# Nanobody mutations against a PilZ domain-containing protein

Target, a PilZ domain-containing protein from Gammaproteobacteria: MPPLENADKPVKTNRKIILSGKNGQAHALLVDLSAQHAGVISQRGAKEGTELELIFEIPAFKQFVTLALSAVVSHRHRAKEGVYLKFSFTRNTPEEQAALEDFLAYKHRLLEMGRQQAHPHESLE

Starting nanobody, numbered sequentially along the chain: QVQLVESGGALVQPGGSLRLSCAASGFSIRGAVLRWYRQAPGKEREWVAGMSSFGGSTSYEDSVKGRFTISRDDARNTVYLQMNSLKPEDTAVYYCNVIRVEEYWGQGTQVTVSS

Computed backbone of the complex, before any changes:
């Protein structure tokens, strides 16, 4: 079976995330997520190639789970509210990958439902 | 109220064993990332052991591999650190760290290994 086409498409999100490295931890905002990448708005920059642990909670398998994923900064640029950092995941266990995919499938389903029900004067939260 | 409370720290002889416990209240450790840290006098706090939220992946600092084991009991809402073959270098305050949406720390438990 081919993988779901939407599994590689990033979804927008607005979740707290912790960036953890040898020099400590920083709180940031997870703003997009796919099976292979995460986009983060941070007040602290990081050079491309920097490896950090990304720690965030998602609903997966009918419960909340916290993922702690190793990732490397693949791209960065200034954004209105800080620095946008794009991370590429480097090592996921099969269980972590399955949780990401379960969450992404759920988010894509919500986006599809929202497109079917949206009105010009309503906002999605 | 949210709390993490470590216990089990003691004075032991080299080669001895201890089991540290970290009891969580006010939230569930199910689905959380679990870690132990330690801090010796005059040194920076260092990571010792970790366990993923799924419990299938554990990791250890090199100097404790094969001697220390992190475990969890979700039903008792408790994290453990089994410490075997203790050495004077293991003397430190040990801290429990649990991460869900927020990061939680205990106040620490003292382990002293006296030669």
């Amino acid at each position: 079976m081919p993988p779901l086409e939407n599994a590689d498409k990033p979804v927008k999100t607005n979740r707290k995330i912790i960036l953890s490295g040898k020099n400590g931890q920083a709180h940031a905002l997870l703003v997009d997520l796919s099976a292979q990448h995460a986009g983060v708005i941070s007040q602290r920059g990081a050079k491309e190639g920097t490896e950090l642990e990304l720690i965030f909670e998602i609903p997966a398998f009918k419960q909340f789970v916290t993922l702690a994923l190793s990732a490397v900064v693949s791209h960065r640029h200034r954004a209105k509210e800080g620095v946008y950092l794009k991370f590429s995941f480097t090592r996921n266990t099969p269980e972590e990958q399955a949780a990401l995919e379960d969450f992404l499938a759920y988010k894509h389903r919500l986006l599809e439902m929202g497109r079917q029900q949206a009105h010009p004067h309503e906002s999605l939260e | 109220q949210v709390q993490l409370v470590e216990s089990g720290g003691a004075l032991v002889q080299p080669g001895g064993s201890l089991r540290l416990s970290c009891a969580a209240s006010g939230f569930s450790i199910r689905g959380a990332v679990l870690r132990w840290y330690r801090q010796a006098p005059g040194k920076e706090r260092e990571w010792v052991a970790g366990m993923s939220s799924f419990g299938g992946s554990t990791s250890y600092e090199d100097s404790v591999k094969g001697r220390f084991t992190i475990s969890r009991d979700d039903a008792r809402n408790t994290v453990y650190l089994q410490m075997n073959s203790l050495k004077p270098e293991d003397t430190a305050v040990y801290y429990c760290n649990v991460i869900r949406v927020e990061e939680y720390w205990g106040q620490g438990t003292q382990v002293t290994v006296s030669s």

Every structure here, and every gain, loss or tie in binding, is a computational estimate rather than a measurement.

## CDR2 and its partner loops

Q: In round 1, does S52R/F54V give firmer predicted binding than the starting design?

A: Yes, far firmer. In CDR2, S52 had no lasting contact, whereas R52 lies against target T93 and E96 and forms a salt bridge with E96. V54 keeps the phenylalanine's contacts with target V65 and E95 and trades A99 for E96. A positive charge and a compact hydrophobe plausibly suit this acidic helix, though their effects cannot be separated. This design becomes the template, the best so far, on which further mutations are made.

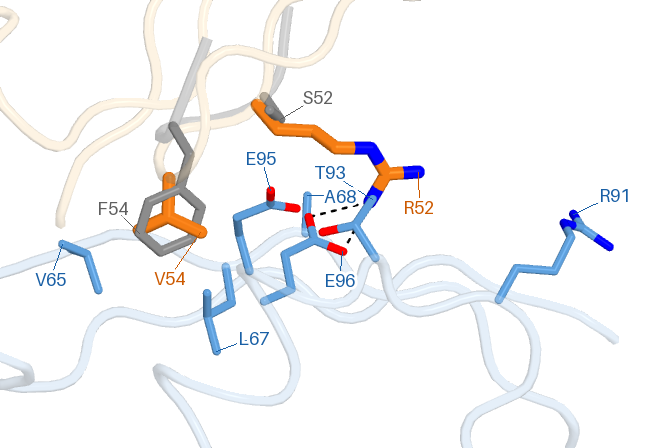
S52R/F54V near target V65, T93, E95 and E96, with old side chains gray, new ones orange and target residues blue. Here and below, any dashes link polar atoms that lie close in one sampled model; the description keeps to bonds found in a majority of the models.

Q: Should round 2's V54H be avoided?

A: Yes, predicted binding drops sharply. The binder's valine nestles against target V65, E95 and E96, but histidine yields no reliable model of the complex. Its larger, polar ring may fit this spot poorly. The template keeps V54.

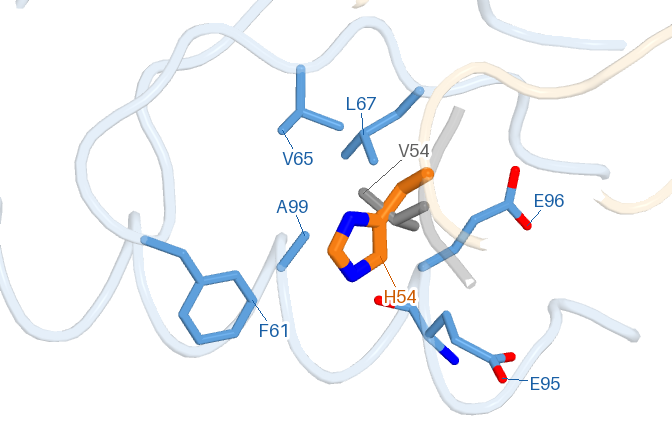
V54H near target V65, E95 and E96.

Q: Would I regret ordering V54S/I99Q from round 3?

A: Probably; predicted binding gets much worse, and the pair is dropped. Polar side chains replace both V54, which touches target V65, and CDR3's I99, which touches target I55. The binder can no longer be placed with confidence. Lost hydrophobic contact is a likely cause, but either mutation could be responsible.

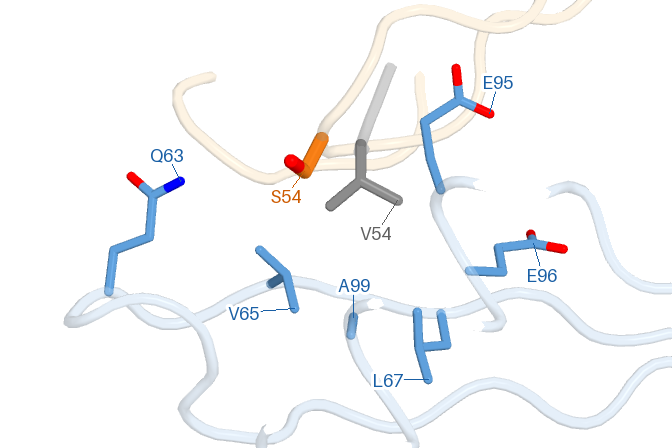
V54S near target V65, E95 and E96.

Q: Is round 4's V54L/E102S predicted to bind better or worse than the template?

A: Worse, so the template stands. L54 still meets target V65 and E95 but loses E96. In CDR3, S102 gives up the salt bridge to target K16 and finds no stable replacement. Leucine's shape, the missing charge or both could account for the decline.

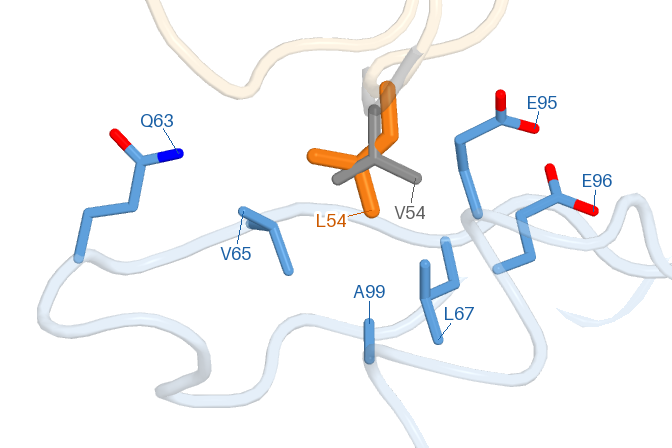
V54L near target V65, E95 and E96.

Q: Does G31D/I99Y, in round 5, hold the target more firmly than the template in the predictions?

A: No, far less firmly, and neither mutation is kept. CDR1's G31 had a backbone-to-backbone hydrogen bond with target T66, and the binder's I99 rested against target I55. With no trustworthy arrangement for the variant, we can only guess that aspartate disturbs the backbone pairing or that tyrosine is too bulky.

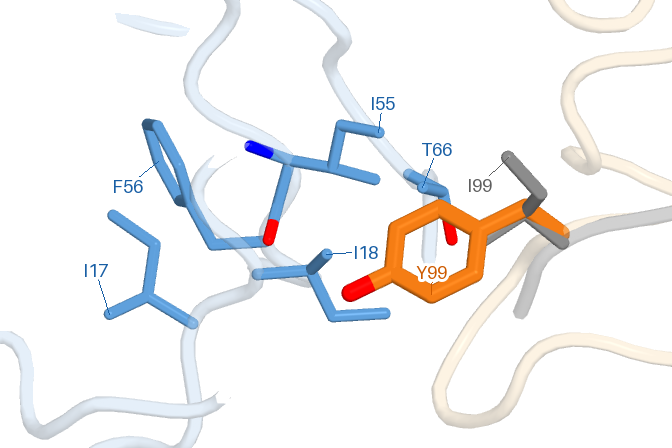
I99Y, laid onto the earlier design's pose, near target I18, I55 and T66.

Q: Should round 6's S57M be avoided?

A: Not necessarily; it is predicted to be about neutral. CDR2's S57 only grazes target T93, while the longer methionine settles against it. Added contact with this loop evidently need not bring a benefit, and the template keeps serine.

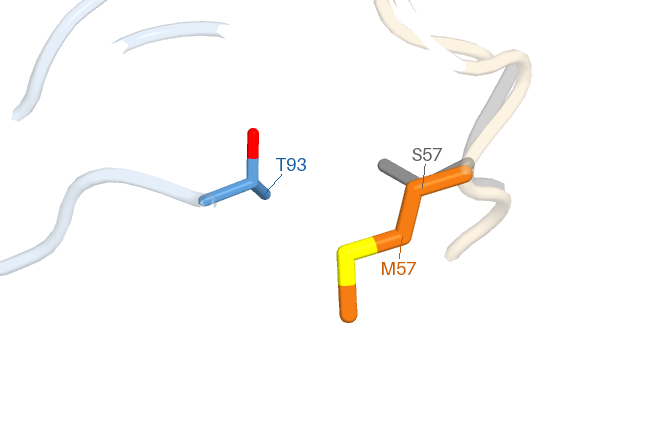
S57M beside target T93.

## CDR3 and CDR2 along the target's strands

Q: Is V101A, from round 7, an order I'd regret?

A: No, it improves predicted binding and joins the template. This CDR3 residue touches target E57 both before and after. The changes lie elsewhere: binder R35 and Y37 gain hydrogen bonds to target S20 and Q25 respectively, and binder R52 adds a salt bridge to target E53 while leaving T93. The smaller side chain may let the nanobody seat itself differently against the strands.

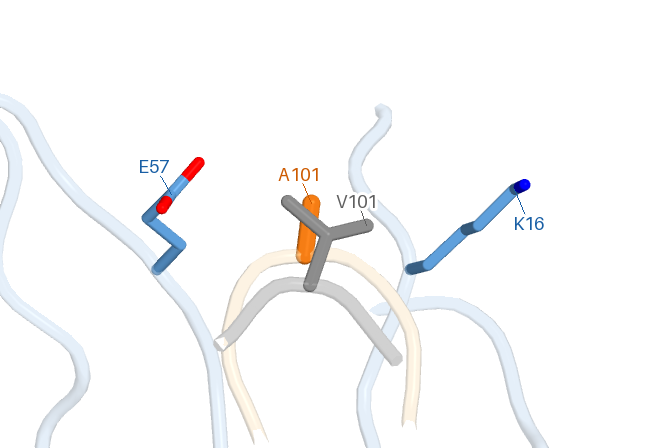
V101A near target K16 and E57.

Q: Round 8 tries V54H on the updated template; is predicted binding better or worse?

A: Much worse. V54's contacts with target V65, E95 and E96 again give way to an uncertain placement of the binder. Alanine in CDR3 does not make histidine acceptable in CDR2, so valine stays.

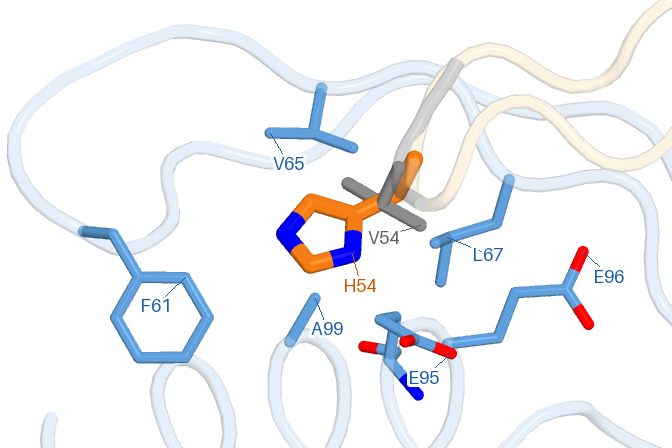
V54H near target F61, V65, E95 and E96.

Q: Is round 9's R52W expected to grip more firmly than the template?

A: No, far less firmly, and R52 remains. Tryptophan preserves the hydrogen bond to target A68's backbone, lies against T93 and E96, and hydrogen-bonds to E96, but it cannot form arginine's salt bridges with E53 and E96. Binder R100 gains a backbone hydrogen bond to target T66, while the R35 and Y37 hydrogen bonds and A101's contact disappear. Position 52 appears to need charge more than surface area.

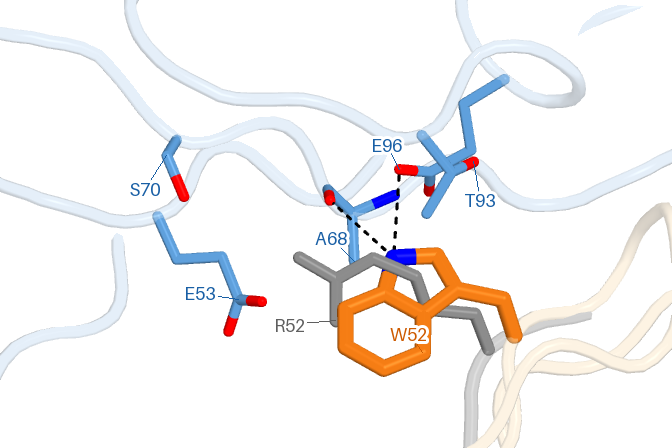
R52W near target E53, A68, T93 and E96.

Q: Should E102D be avoided in round 10?

A: No, it boosts predicted binding and enters the template. In CDR3, glutamate and aspartate both form a salt bridge with target K16, so the contacts alone do not explain the gain. The shorter side chain might give up less flexibility when it pairs with the lysine.

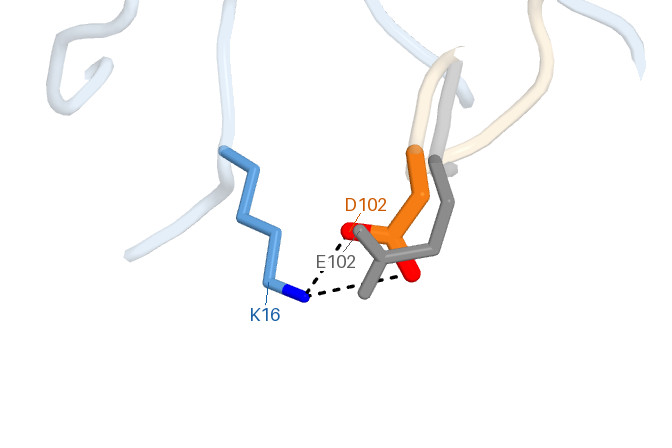
E102D beside target K16.

Q: Would ordering round 11's R100F be a mistake for binding?

A: Probably; predicted binding becomes much worse, so arginine is retained. CDR3's R100 forms a salt bridge with target E57, and the phenylalanine variant has no dependable bound structure. An uncharged ring is presumably a poor partner for that carboxylate.

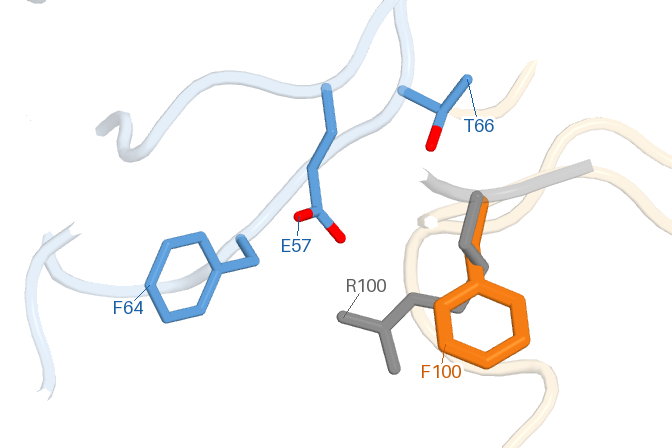
R100F near target E57, F64 and T66.

Q: Does round 12's V54Y/E103N leave predicted binding better or worse?

A: Worse, and the template is unchanged. Y54 keeps target V65 and E95 and reaches F61, but loses E96. In CDR3, E103 touched target I18 and H27 and hydrogen-bonded to H27; N103 keeps I18 and bonds to Q25 instead. Binder G31 and N97 also gain hydrogen bonds, to target T66 and Q25 respectively. The new contacts apparently do not compensate, though this round cannot apportion the loss.

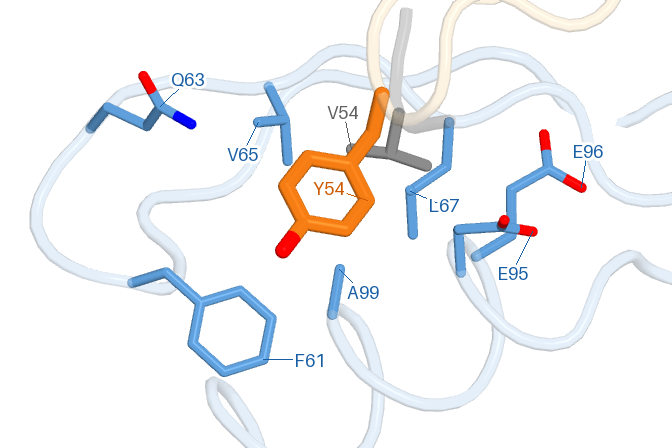
V54Y near target F61, V65, E95 and E96.

## CDR1 and the neighbouring loops

Q: Does R30S/I99P, in round 13, bind more firmly than the template when modelled?

A: No, far less firmly, so both are discarded. CDR1's R30 only brushed target F64, whereas S30 hydrogen-bonds to Q63. Binder P99 still touches target I55, but farther along CDR3, A101 loses target E57, and E103 loses I18 and its hydrogen bond to H27. Proline may bend the loop away from these partners, although it is not tested alone.

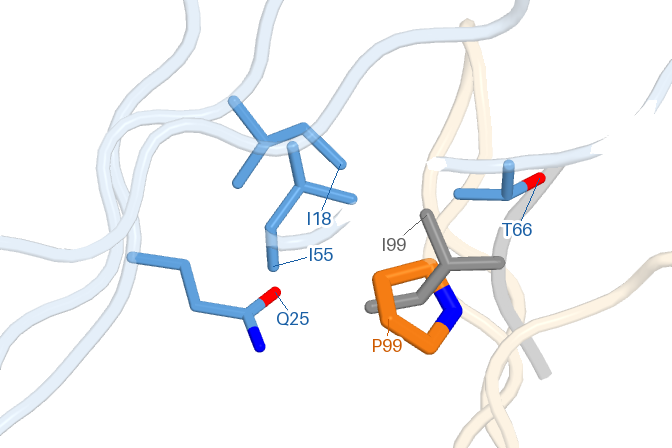
I99P near target I18, I55 and T66.

Q: Should round 14's V33P be avoided?

A: Yes, predicted binding drops, and V33 stays. Both residues rest against target T66 from CDR1. With proline, binder E103 gains a hydrogen bond to target Q25, but R35 loses its bond to target S20, and R52 lets go of target E53 and the A68 backbone. Proline's constrained backbone may shift these neighbours out of position.

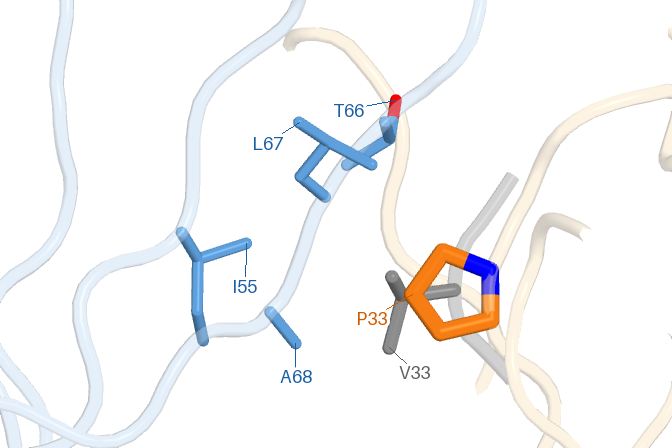
V33P near target I55, T66 and A68.

Q: Would I regret ordering V54Y by itself, as in round 15?

A: Probably; predicted binding is much worse, and the template keeps valine. Tyrosine touches target V65, E95 and A99 and hydrogen-bonds to Q63, and binder G31 gains a backbone hydrogen bond to target T66. Yet the E96 contact is missing, as it is with phenylalanine and leucine, suggesting that larger residues sit less well here. The milder loss in round 12 hints that E103N partly offsets tyrosine.

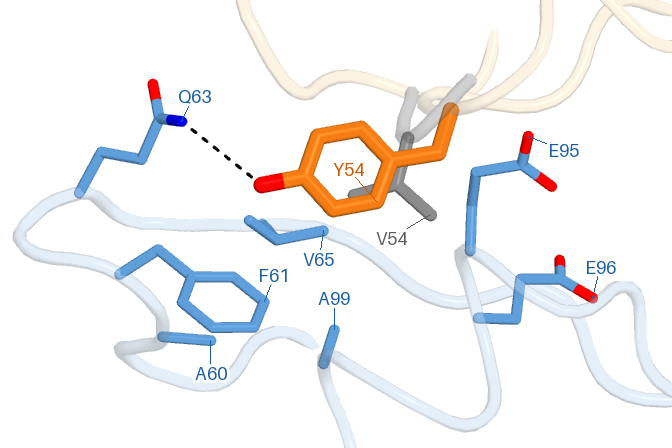
V54Y near target Q63, V65, E95 and A99.

## The target's acidic side chains and their surroundings

Q: Is R52Y/R100L, in round 16, predicted to bind better or worse than the template?

A: Far worse, so it is set aside. Binder R52 paired with target E53 and E96, and R100 with target E57. With both charges removed, no convincing complex emerges. That fits the earlier single substitutions at these positions, without showing which matters more here.

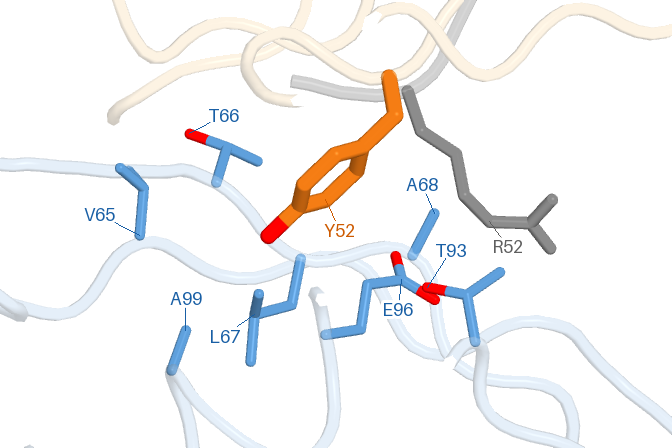
R52Y, laid onto the earlier design's pose, near target A68, T93 and E96.

Q: Does round 17's R52K/S53G give a firmer predicted hold than the template?

A: Yes, firmer, and both mutations are carried forward. K52 keeps the salt bridges to target E53 and E96 and the hydrogen bond to A68's backbone, and adds contact with T93. Binder G53 loses serine's hydrogen bond to the target T66 backbone and scarcely reaches that residue, while binder I99 gains a backbone hydrogen bond to it. Lysine preserves the charge and glycine may give CDR2 room to adjust, but the credit belongs to the pair.

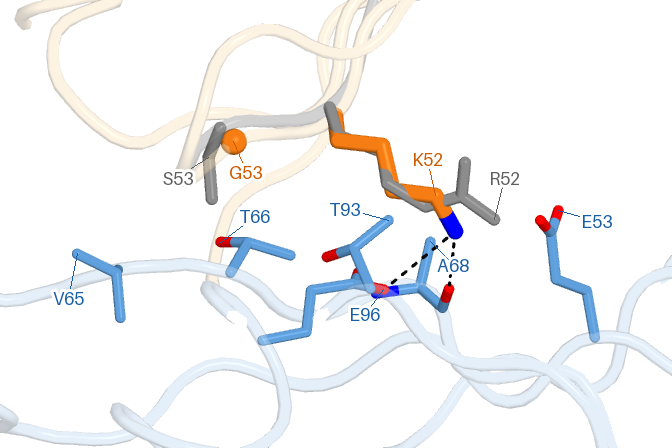
R52K/S53G near target E53, T66, A68, T93 and E96.

Q: Should G55P/R100N be avoided in round 18?

A: Yes, predicted binding falls, and the template holds. In CDR2, P55 presses against target E95, which glycine hardly reached. N100 only skims target E57 and T66, forfeiting the salt bridge. Binder K52 also loses target E53, and V54 loses E96. Binder V33, V54 and I99 gain contacts with target I55, V65 and I18 respectively, but these seem not to repay the lost charge pairs. Either mutation may contribute.

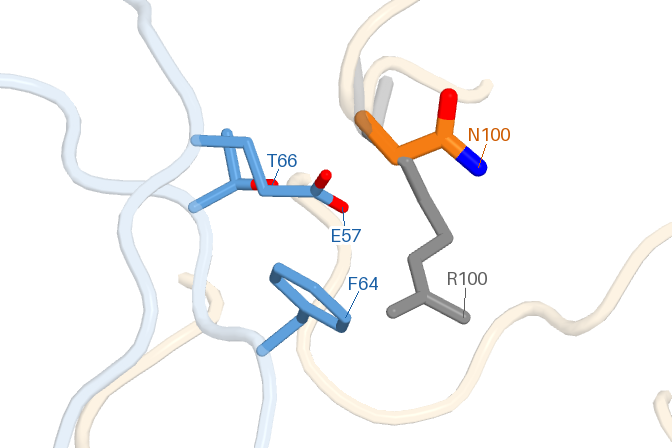
R100N near target E57, F64 and T66.

Q: Is round 19's R30T something I'd regret ordering?

A: Not really; predicted binding is about unchanged. CDR1's R30 skims target Q63 and F64, and threonine skims only F64, while binder V33 gains contact with target I55. Position 30 seems peripheral, and the template keeps arginine.

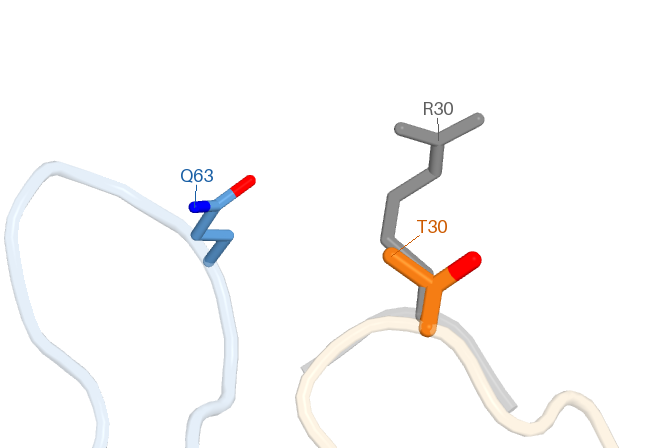
R30T beside target Q63.

## What the target wants from a binder

The best design comes from round 17 and carries S52K/S53G/F54V/V101A/E102D relative to the start. It is predicted to bind far better than the starting nanobody, with a confidently modelled interface.

Its sequence: QVQLVESGGALVQPGGSLRLSCAASGFSIRGAVLRWYRQAPGKEREWVAGMKGVGGSTSYEDSVKGRFTISRDDARNTVYLQMNSLKPEDTAVYYCNVIRADEYWGQGTQVTVSS

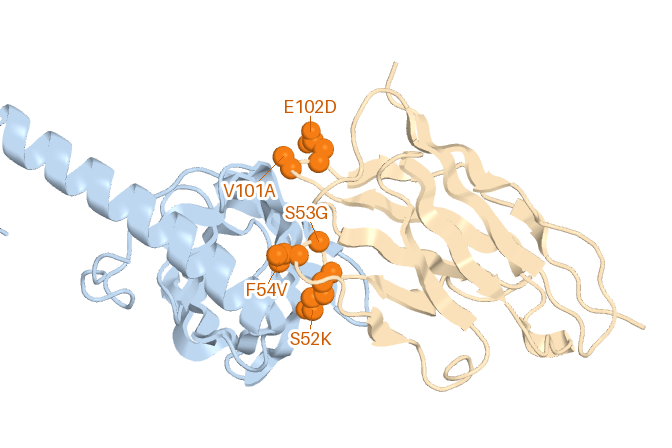
The whole final complex, with the target pale blue, the binder pale orange and side chains that differ from the start as orange spheres.

The predictions favor matched charges. Binder position 52 wants lysine or arginine to reach target E53 and E96, and position 100 wants arginine opposite target E57. Position 102 suits an acid facing target K16, with aspartate preferred to glutamate. Binder R35 also pairs with target E53 and hydrogen-bonds to S20, framework Y37 bonds to target Q25, and binder E103 meets target I18 and H27.

Among these polar contacts, the predictions favor modest nonpolar side chains: valine at binder position 54 against the target's E95 and E96 helix, valine at 33 against target T66, and alanine at 101 beside target E57. Isoleucine at 99, against target I55, is worth keeping, although its replacements are tried only alongside other mutations. The backbones of binder G31 and I99 both hydrogen-bond to target T66. Glycine at 53 is supported only together with K52.

The predictions argue against uncharged replacements at binder positions 52 and 100, histidine or tyrosine at 54, and proline at 33. Serine or leucine at 54 and proline at 55 or 99 are suspect too, on the weaker evidence of paired mutations. The single substitutions tried at binder positions 30 and 57 make little predicted difference.